Client: The target is a bacterial MmcQ/YjbR family DNA-binding protein: MPRDIAGDLARLALSLPETQQRETWGEQTFRVQDKIFLTLSPDGALASLRTTMEQQTELIAMDPTSFSVAPYTGRFGWVLVHLATVDPDLVGEFVVAAWRRTAPRRVVASYERATVDGEDTGRVGRRRSL

The starting minibinder is: EEEEEEEEEVIAELEEAIEEFKREVERIRNSDMSPEERRDYYEEYFFLLAKYMHRKLEGLSPDEVAEFEDFFDDLEEWVFSLQ

This is the structural model for those sequences.
Amino acid sequence: MPRDIAGDLARLALSLPETQQRETWGEQTFRVQDKIFLTLSPDGALASLRTTMEQQTELIAMDPTSFSVAPYTGRFGWVLVHLATVDPDLVGEFVVAAWRRTAPRRVVASYERATVDGEDTGRVGRRRSL
Amino acid sequence: EEEEEEEEEVIAELEEAIEEFKREVERIRNSDMSPEERRDYYEEYFFLLAKYMHRKLEGLSPDEVAEFEDFFDDLEEWVFSLQ
Repeated sequence: MPRDIAGDLARLALSLPETQQRETWGEQTFRVQDKIFLTLSPDGALASLRTTMEQQTELIAMDPTSFSVAPYTGRFGWVLVHLATVDPDLVGEFVVAAWRRTAPRRVVASYERATVDGEDTGRVGRRRSL
Repeated sequence: EEEEEEEEEVIAELEEAIEEFKREVERIRNSDMSPEERRDYYEEYFFLLAKYMHRKLEGLSPDEVAEFEDFFDDLEEWVFSLQ
């Protein structure tokens, strides 16, 4: 069954503190304090992801079918992602990384403390119990 | 007649988006952002506009496509000249 990777990425982005979704000229954009770190095309086929230049190079080298240089903004570390072929777990990790680079330091620090504490804050499932 | 009306609607949508883009540039230009932050915003919004334009051009005649592509090249040059 085809996975709704665009929907999964949208849900992941909106789970991150202070992230807001805003449609701009047909693109779904995900922003922290009005700074964009992820976009999704209206047909769900493409995403744009803010990365570092190093990450851009690594992603393209790792999977050139799924990742390419974004037009106009590629020199500032934006990557186009073809969602039909990409590893969804990989792209999800880079969505969180993009948010981390975009959000205010205090917001990120608070998020990092909650994650590092390892406290089970209402998550369910066997992975909690080890 | 119906084709002409549809094309005129697409043209109007593109022109509105371009004007909206110009207004956003003015807002950012007049903000307290650093020059580097302003550059990021100009390029982000231009990138969004470019994606929108490419989707909309599919509904236009070749002559109109050529005119918008020429205009968009000029717009790109202007964007890269912004402070």

Consultant: Every structure here, and the effect of every substitution, is inferred from computation rather than measured.

Client: What about aspartate in place of the binder's Glu43, which rests against target Phe76?

Consultant: It is predicted to be harmless. The shorter side chain leaves Phe76 and only grazes target Arg75, so that packing seems dispensable.

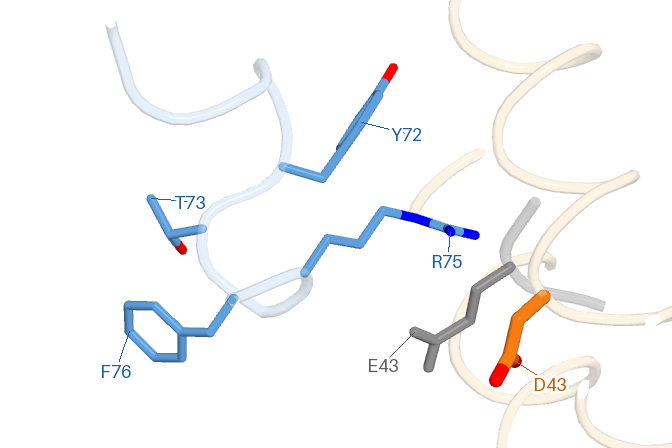
Aspartate (orange) in place of Glu43 (gray), with target residues including Arg75 and Phe76 in blue. In every panel, a dashed line is a polar contact in that particular model; a bond that most other predictions lack is treated as absent in the text.

Client: And isoleucine in place of Glu43, with aspartate in place of Tyr45? That tyrosine touches target Trp25 and hydrogen-bonds to target Arg31.

Consultant: Predicted binding is about the same. Both new residues keep the packing, and the Arg31 bond appears expendable.

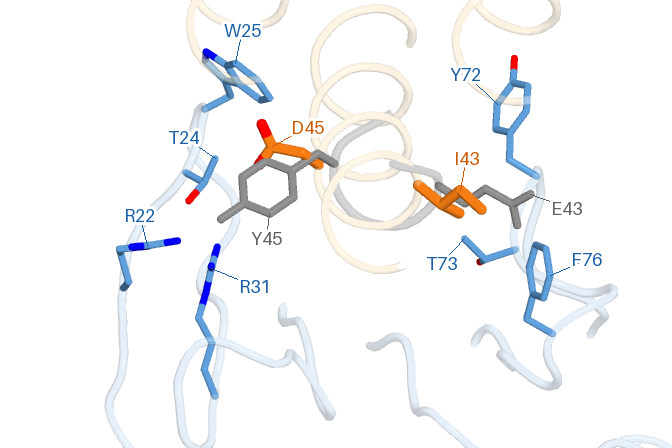
Isoleucine in place of Glu43 and aspartate in place of Tyr45, with target Trp25, Arg31 and Phe76.

Client: Aspartate in place of Arg39, which has no steady target contact?

Consultant: That is predicted to weaken binding. Aspartate makes no steady contact either, so the interface offers no clear explanation.

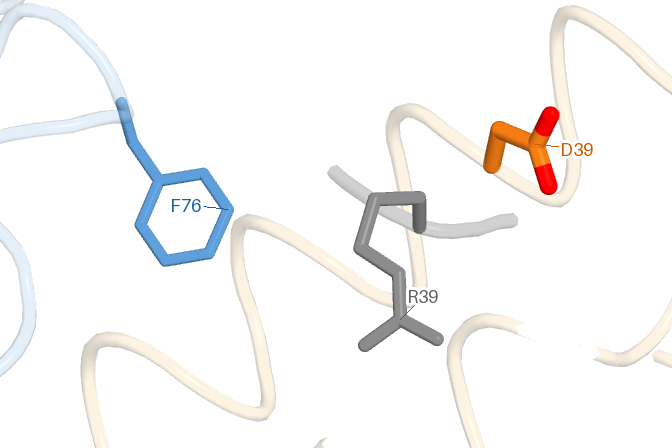
Aspartate in place of Arg39, with target Phe76.

Client: Binder Glu20 packs and hydrogen-bonds with target Trp25, and binder Phe80 touches target Arg75. What of aspartate in place of Glu20 and methionine in place of Phe80?

Consultant: Together they are predicted to be harmless. Aspartate only brushes Trp25 and methionine makes no lasting contact, suggesting neither original interaction is essential.

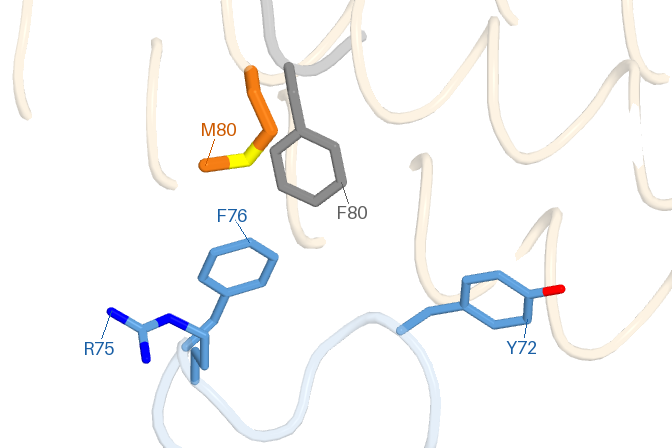
Methionine in place of Phe80, with target Tyr72, Arg75 and Phe76.

Client: Asparagine in place of Tyr45, the binder's contact with target Trp25 and Arg31?

Consultant: Predicted binding hardly changes, though asparagine scarcely reaches Trp25. This position apparently needs no ring.

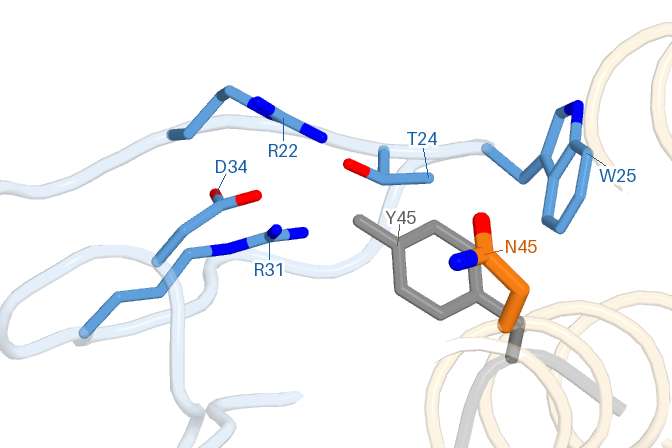
Asparagine in place of Tyr45, with target Trp25 and Arg31.

Client: Tyrosine in place of Phe46, with glutamine in place of Leu49? The originals lie against target Tyr72 and Trp25, respectively.

Consultant: This mutant is predicted to bind far worse, and no reliable bound arrangement emerges. Adding polar groups against aromatic rings may be costly, but either substitution could be responsible.

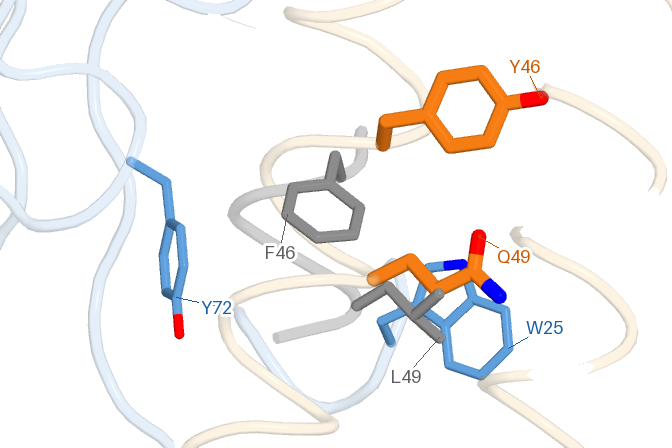
Tyrosine in place of Phe46 and glutamine in place of Leu49, with target Trp25 and Tyr72.

Client: Leucine in place of Phe21, which also meets target Trp25?

Consultant: It is predicted to be harmful. Leucine still touches Trp25, but perhaps covers it less well than a flat ring. Binder Phe80 also loses target Arg75.

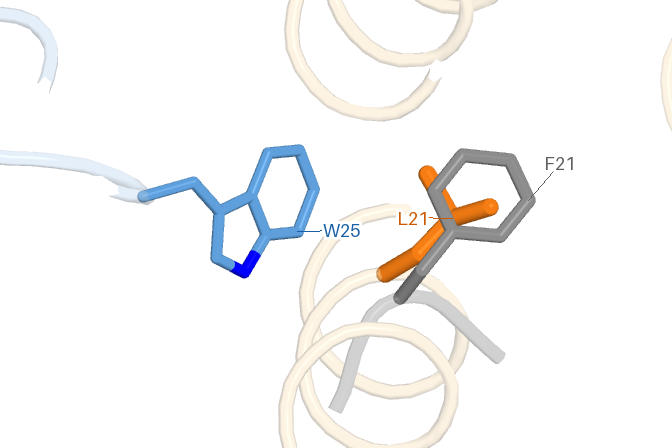
Leucine in place of Phe21, with target Trp25.

Client: Binder Phe47 sits against target Ser48, Ala70 and Thr73, and binder Glu76 against target Tyr72. How about asparagine in place of Phe47 and threonine in place of Glu76?

Consultant: The pair is predicted to destabilize the complex. Asparagine hydrogen-bonds to Ser48 and Thr73 and touches target Trp78, while threonine only skims Tyr72 and its neighbors. Lost bulk at either position might outweigh the new bonds.

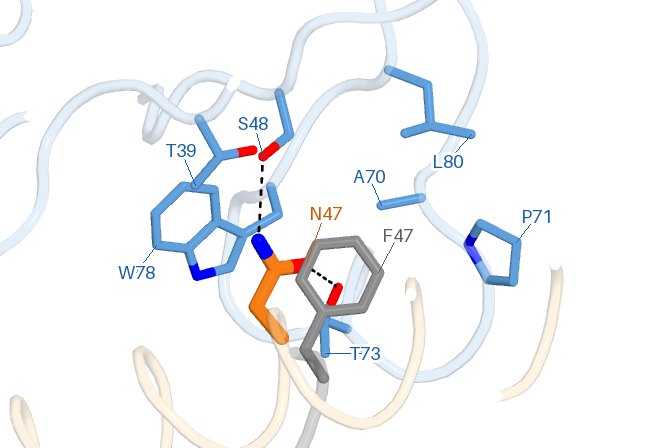
Asparagine in place of Phe47, with target Ser48, Ala70, Thr73 and Trp78.

Client: Glutamine in place of Glu76, beside target Tyr72?

Consultant: It is predicted to be harmless, so the starting design remains the current lead. Glutamine keeps the packing and hydrogen-bonds to Tyr72's backbone, suggesting the charge is optional.

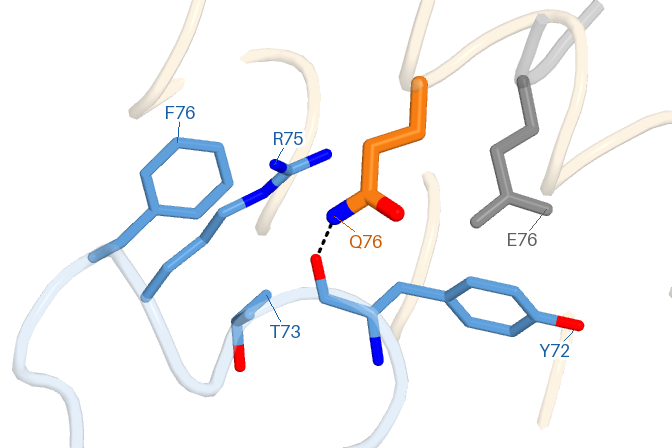
Glutamine in place of Glu76, with target Tyr72 and Arg75.

Client: Histidine in place of Phe47, among target Ser48, Ala70 and Thr73?

Consultant: This mutant is predicted to bind more tightly and becomes the current lead. Histidine hydrogen-bonds to Ser48 and Thr73 and packs against Thr73 and target Trp78. Asparagine has those contacts too, so keeping a ring may matter, though the accompanying threonine clouds that comparison. Binder Glu43 also gains a salt bridge to target Arg50.

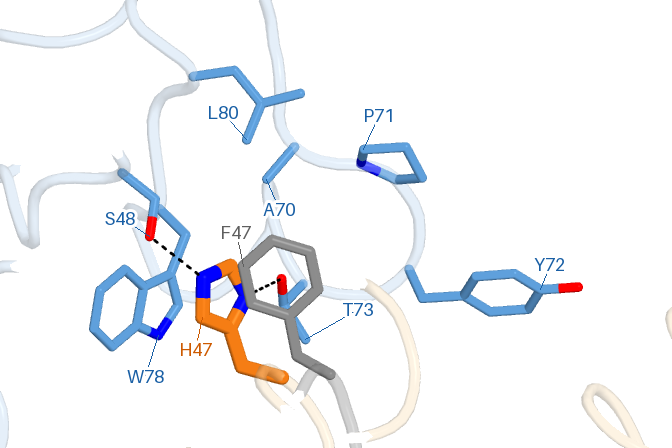
Histidine in place of Phe47, with target Ser48, Thr73 and Trp78.

Client: Valine in place of Tyr52, with leucine in place of His54? The tyrosine touches target Trp25, the histidine target Pro71 and Tyr72.

Consultant: They are predicted to strengthen binding, and both join His47 in the current lead. Valine meets Trp25 and target Glu27, leucine keeps Pro71, and binder Lys51 now hydrogen-bonds to the backbone of target Leu46. Compact nonpolar side chains may let the helix settle better, though neither earns the credit alone.

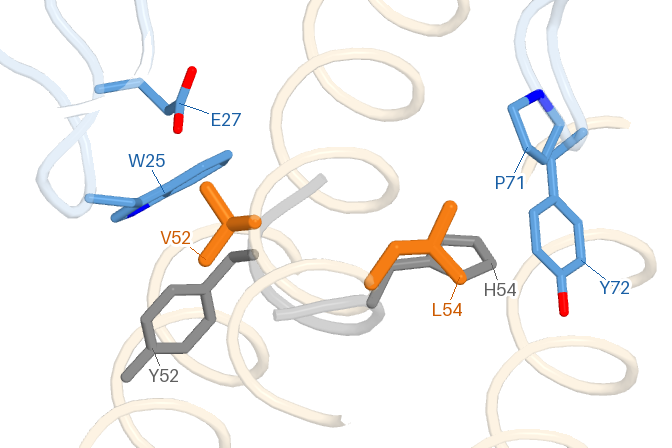
Valine in place of Tyr52 and leucine in place of His54, with target Trp25, Glu27, Pro71 and Tyr72.

Client: Binder Leu48 nestles among target Thr24, Trp25, Glu27, Thr29 and Thr39, and binder Glu76 now forms a salt bridge with target Arg75. What about phenylalanine in place of Leu48 and tyrosine in place of Glu76?

Consultant: The mutant is predicted to bind far more weakly, with no dependable placement on the target. A ring may overcrowd leucine's niche, but the tyrosine could also contribute.

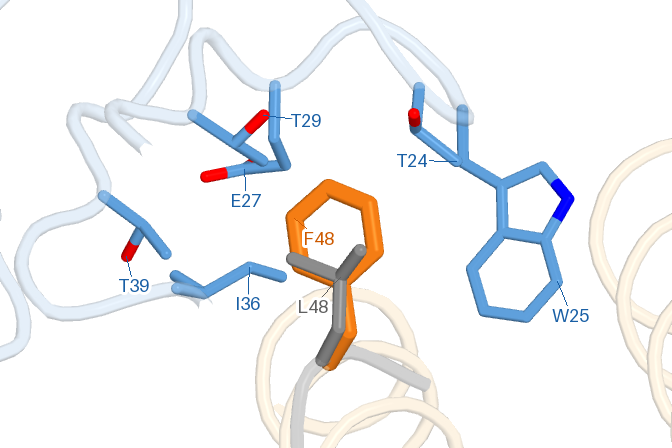
Phenylalanine in place of Leu48, with target Trp25, Glu27, Thr29 and Thr39.

Client: Just methionine in place of Leu48, in that same niche?

Consultant: It is predicted to bind worse. Methionine trades target Thr24 for Ile36, while binder Lys51 loses target Leu46 and binder Val52 loses target Glu27. Leucine's branched shape probably seats its neighbors better.

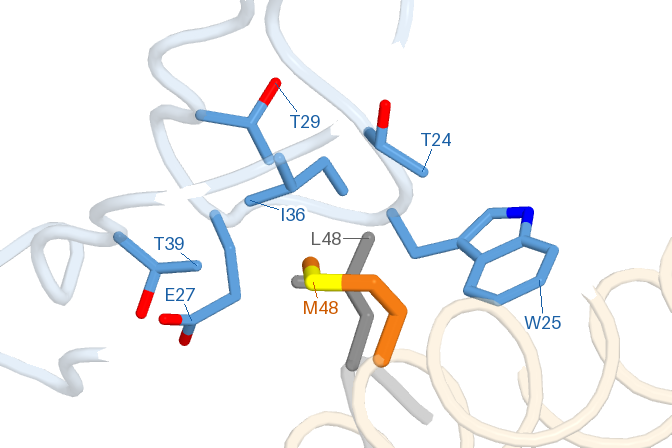
Methionine in place of Leu48, with target Thr24, Trp25, Glu27 and Ile36.

Client: Phenylalanine in place of Leu54, which leans on target Pro71?

Consultant: It is predicted to be harmless, and the current lead keeps leucine. The ring reaches Pro71 and target Tyr72, but binder Met53 loses Tyr72, possibly an even exchange.

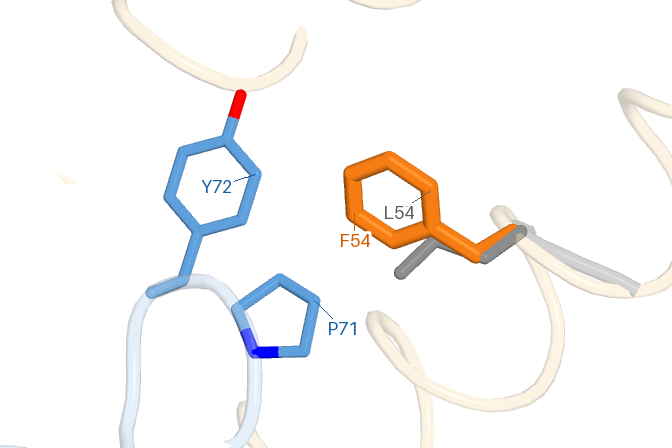
Phenylalanine in place of Leu54, with target Pro71 and Tyr72.

Client: Lysine in place of Arg55, with arginine in place of Glu76? Arg55 pairs with target Glu27 and touches target Pro42, while Glu76 pairs with target Arg75.

Consultant: This is predicted to weaken binding. Lysine switches to target Asp43, and the new arginine rests on target Tyr72. Losing Glu27 or bringing a positive charge near Arg75 could each explain it.

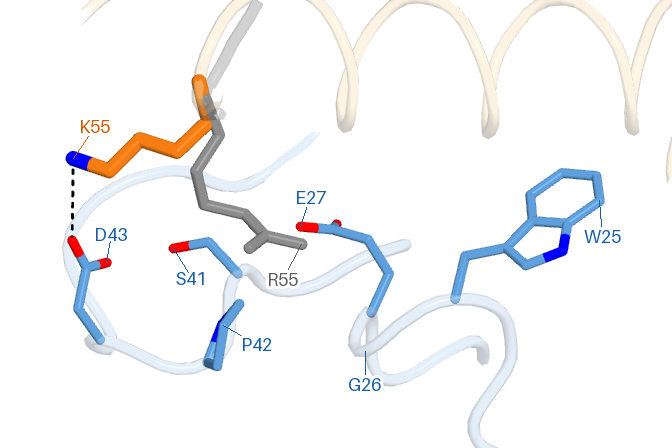
Lysine in place of Arg55, with target Glu27, Pro42 and Asp43.

Client: Leucine in place of Tyr45, with asparagine in place of Glu76? The tyrosine now only brushes target Arg22, Trp25 and Arg31, and the glutamate pairs with target Arg75.

Consultant: The pair is predicted to stabilize the complex, and both enter the current lead. Leucine grazes Trp25, and asparagine packs against target Tyr72. Binder Asp40 and Glu44 gain salt bridges to target Arg50 and Lys35, respectively, so the benefit may be indirect and cannot be assigned to either substitution.

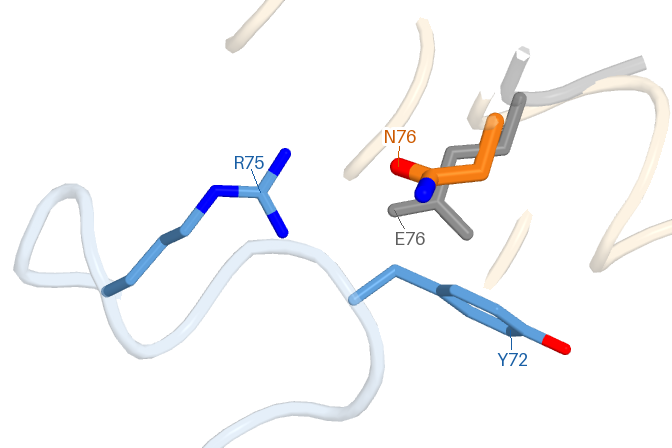
Asparagine in place of Glu76, with target Tyr72 and Arg75.

Client: Which design is best overall?

Consultant: The one carrying Leu45, His47, Val52, Leu54 and Asn76, which is predicted to bind far better than the start: EEEEEEEEEVIAELEEAIEEFKREVERIRNSDMSPEERRDYYEELFHLLAKVMLRKLEGLSPDEVAEFEDFFDDLNEWVFSLQ

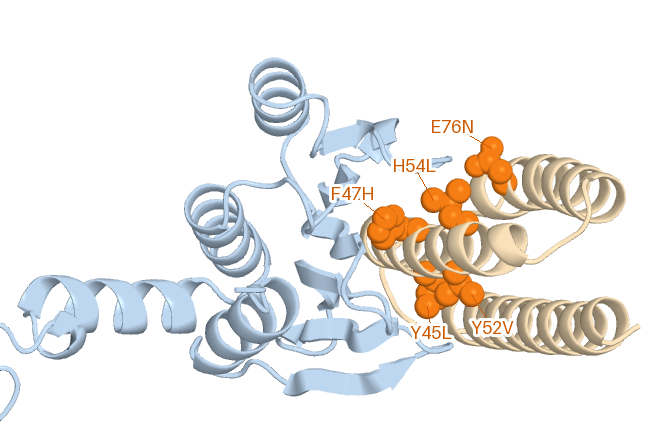
The whole final complex, with the target pale blue, the binder pale orange and side chains that differ from the start as orange spheres.

Client: So what does this target want?

Consultant: The predictions favor nonpolar cover for target Trp25, from binder Phe21, Leu48, Leu49 and Val52, and for target Pro71 and Tyr72, from binder Leu54 and Phe46. At binder position 47 they favor histidine, a ring that can hydrogen-bond to target Ser48 and Thr73. In the modelled complex, binder Lys51 and Arg55 complement target Glu27, while binder Asp40, Glu43 and Glu44 complement target Lys35 and Arg50. Binder positions 43, 45 and 54 appear tolerant, and position 76 accepts a neutral amide.

The predictions argue against leucine at binder position 21, aspartate at 39 and methionine at 48. With less certainty, because each comes paired with another substitution, they also discourage phenylalanine at 48, added polarity at 46 or 49, lysine at 55, and threonine, tyrosine or arginine at 76.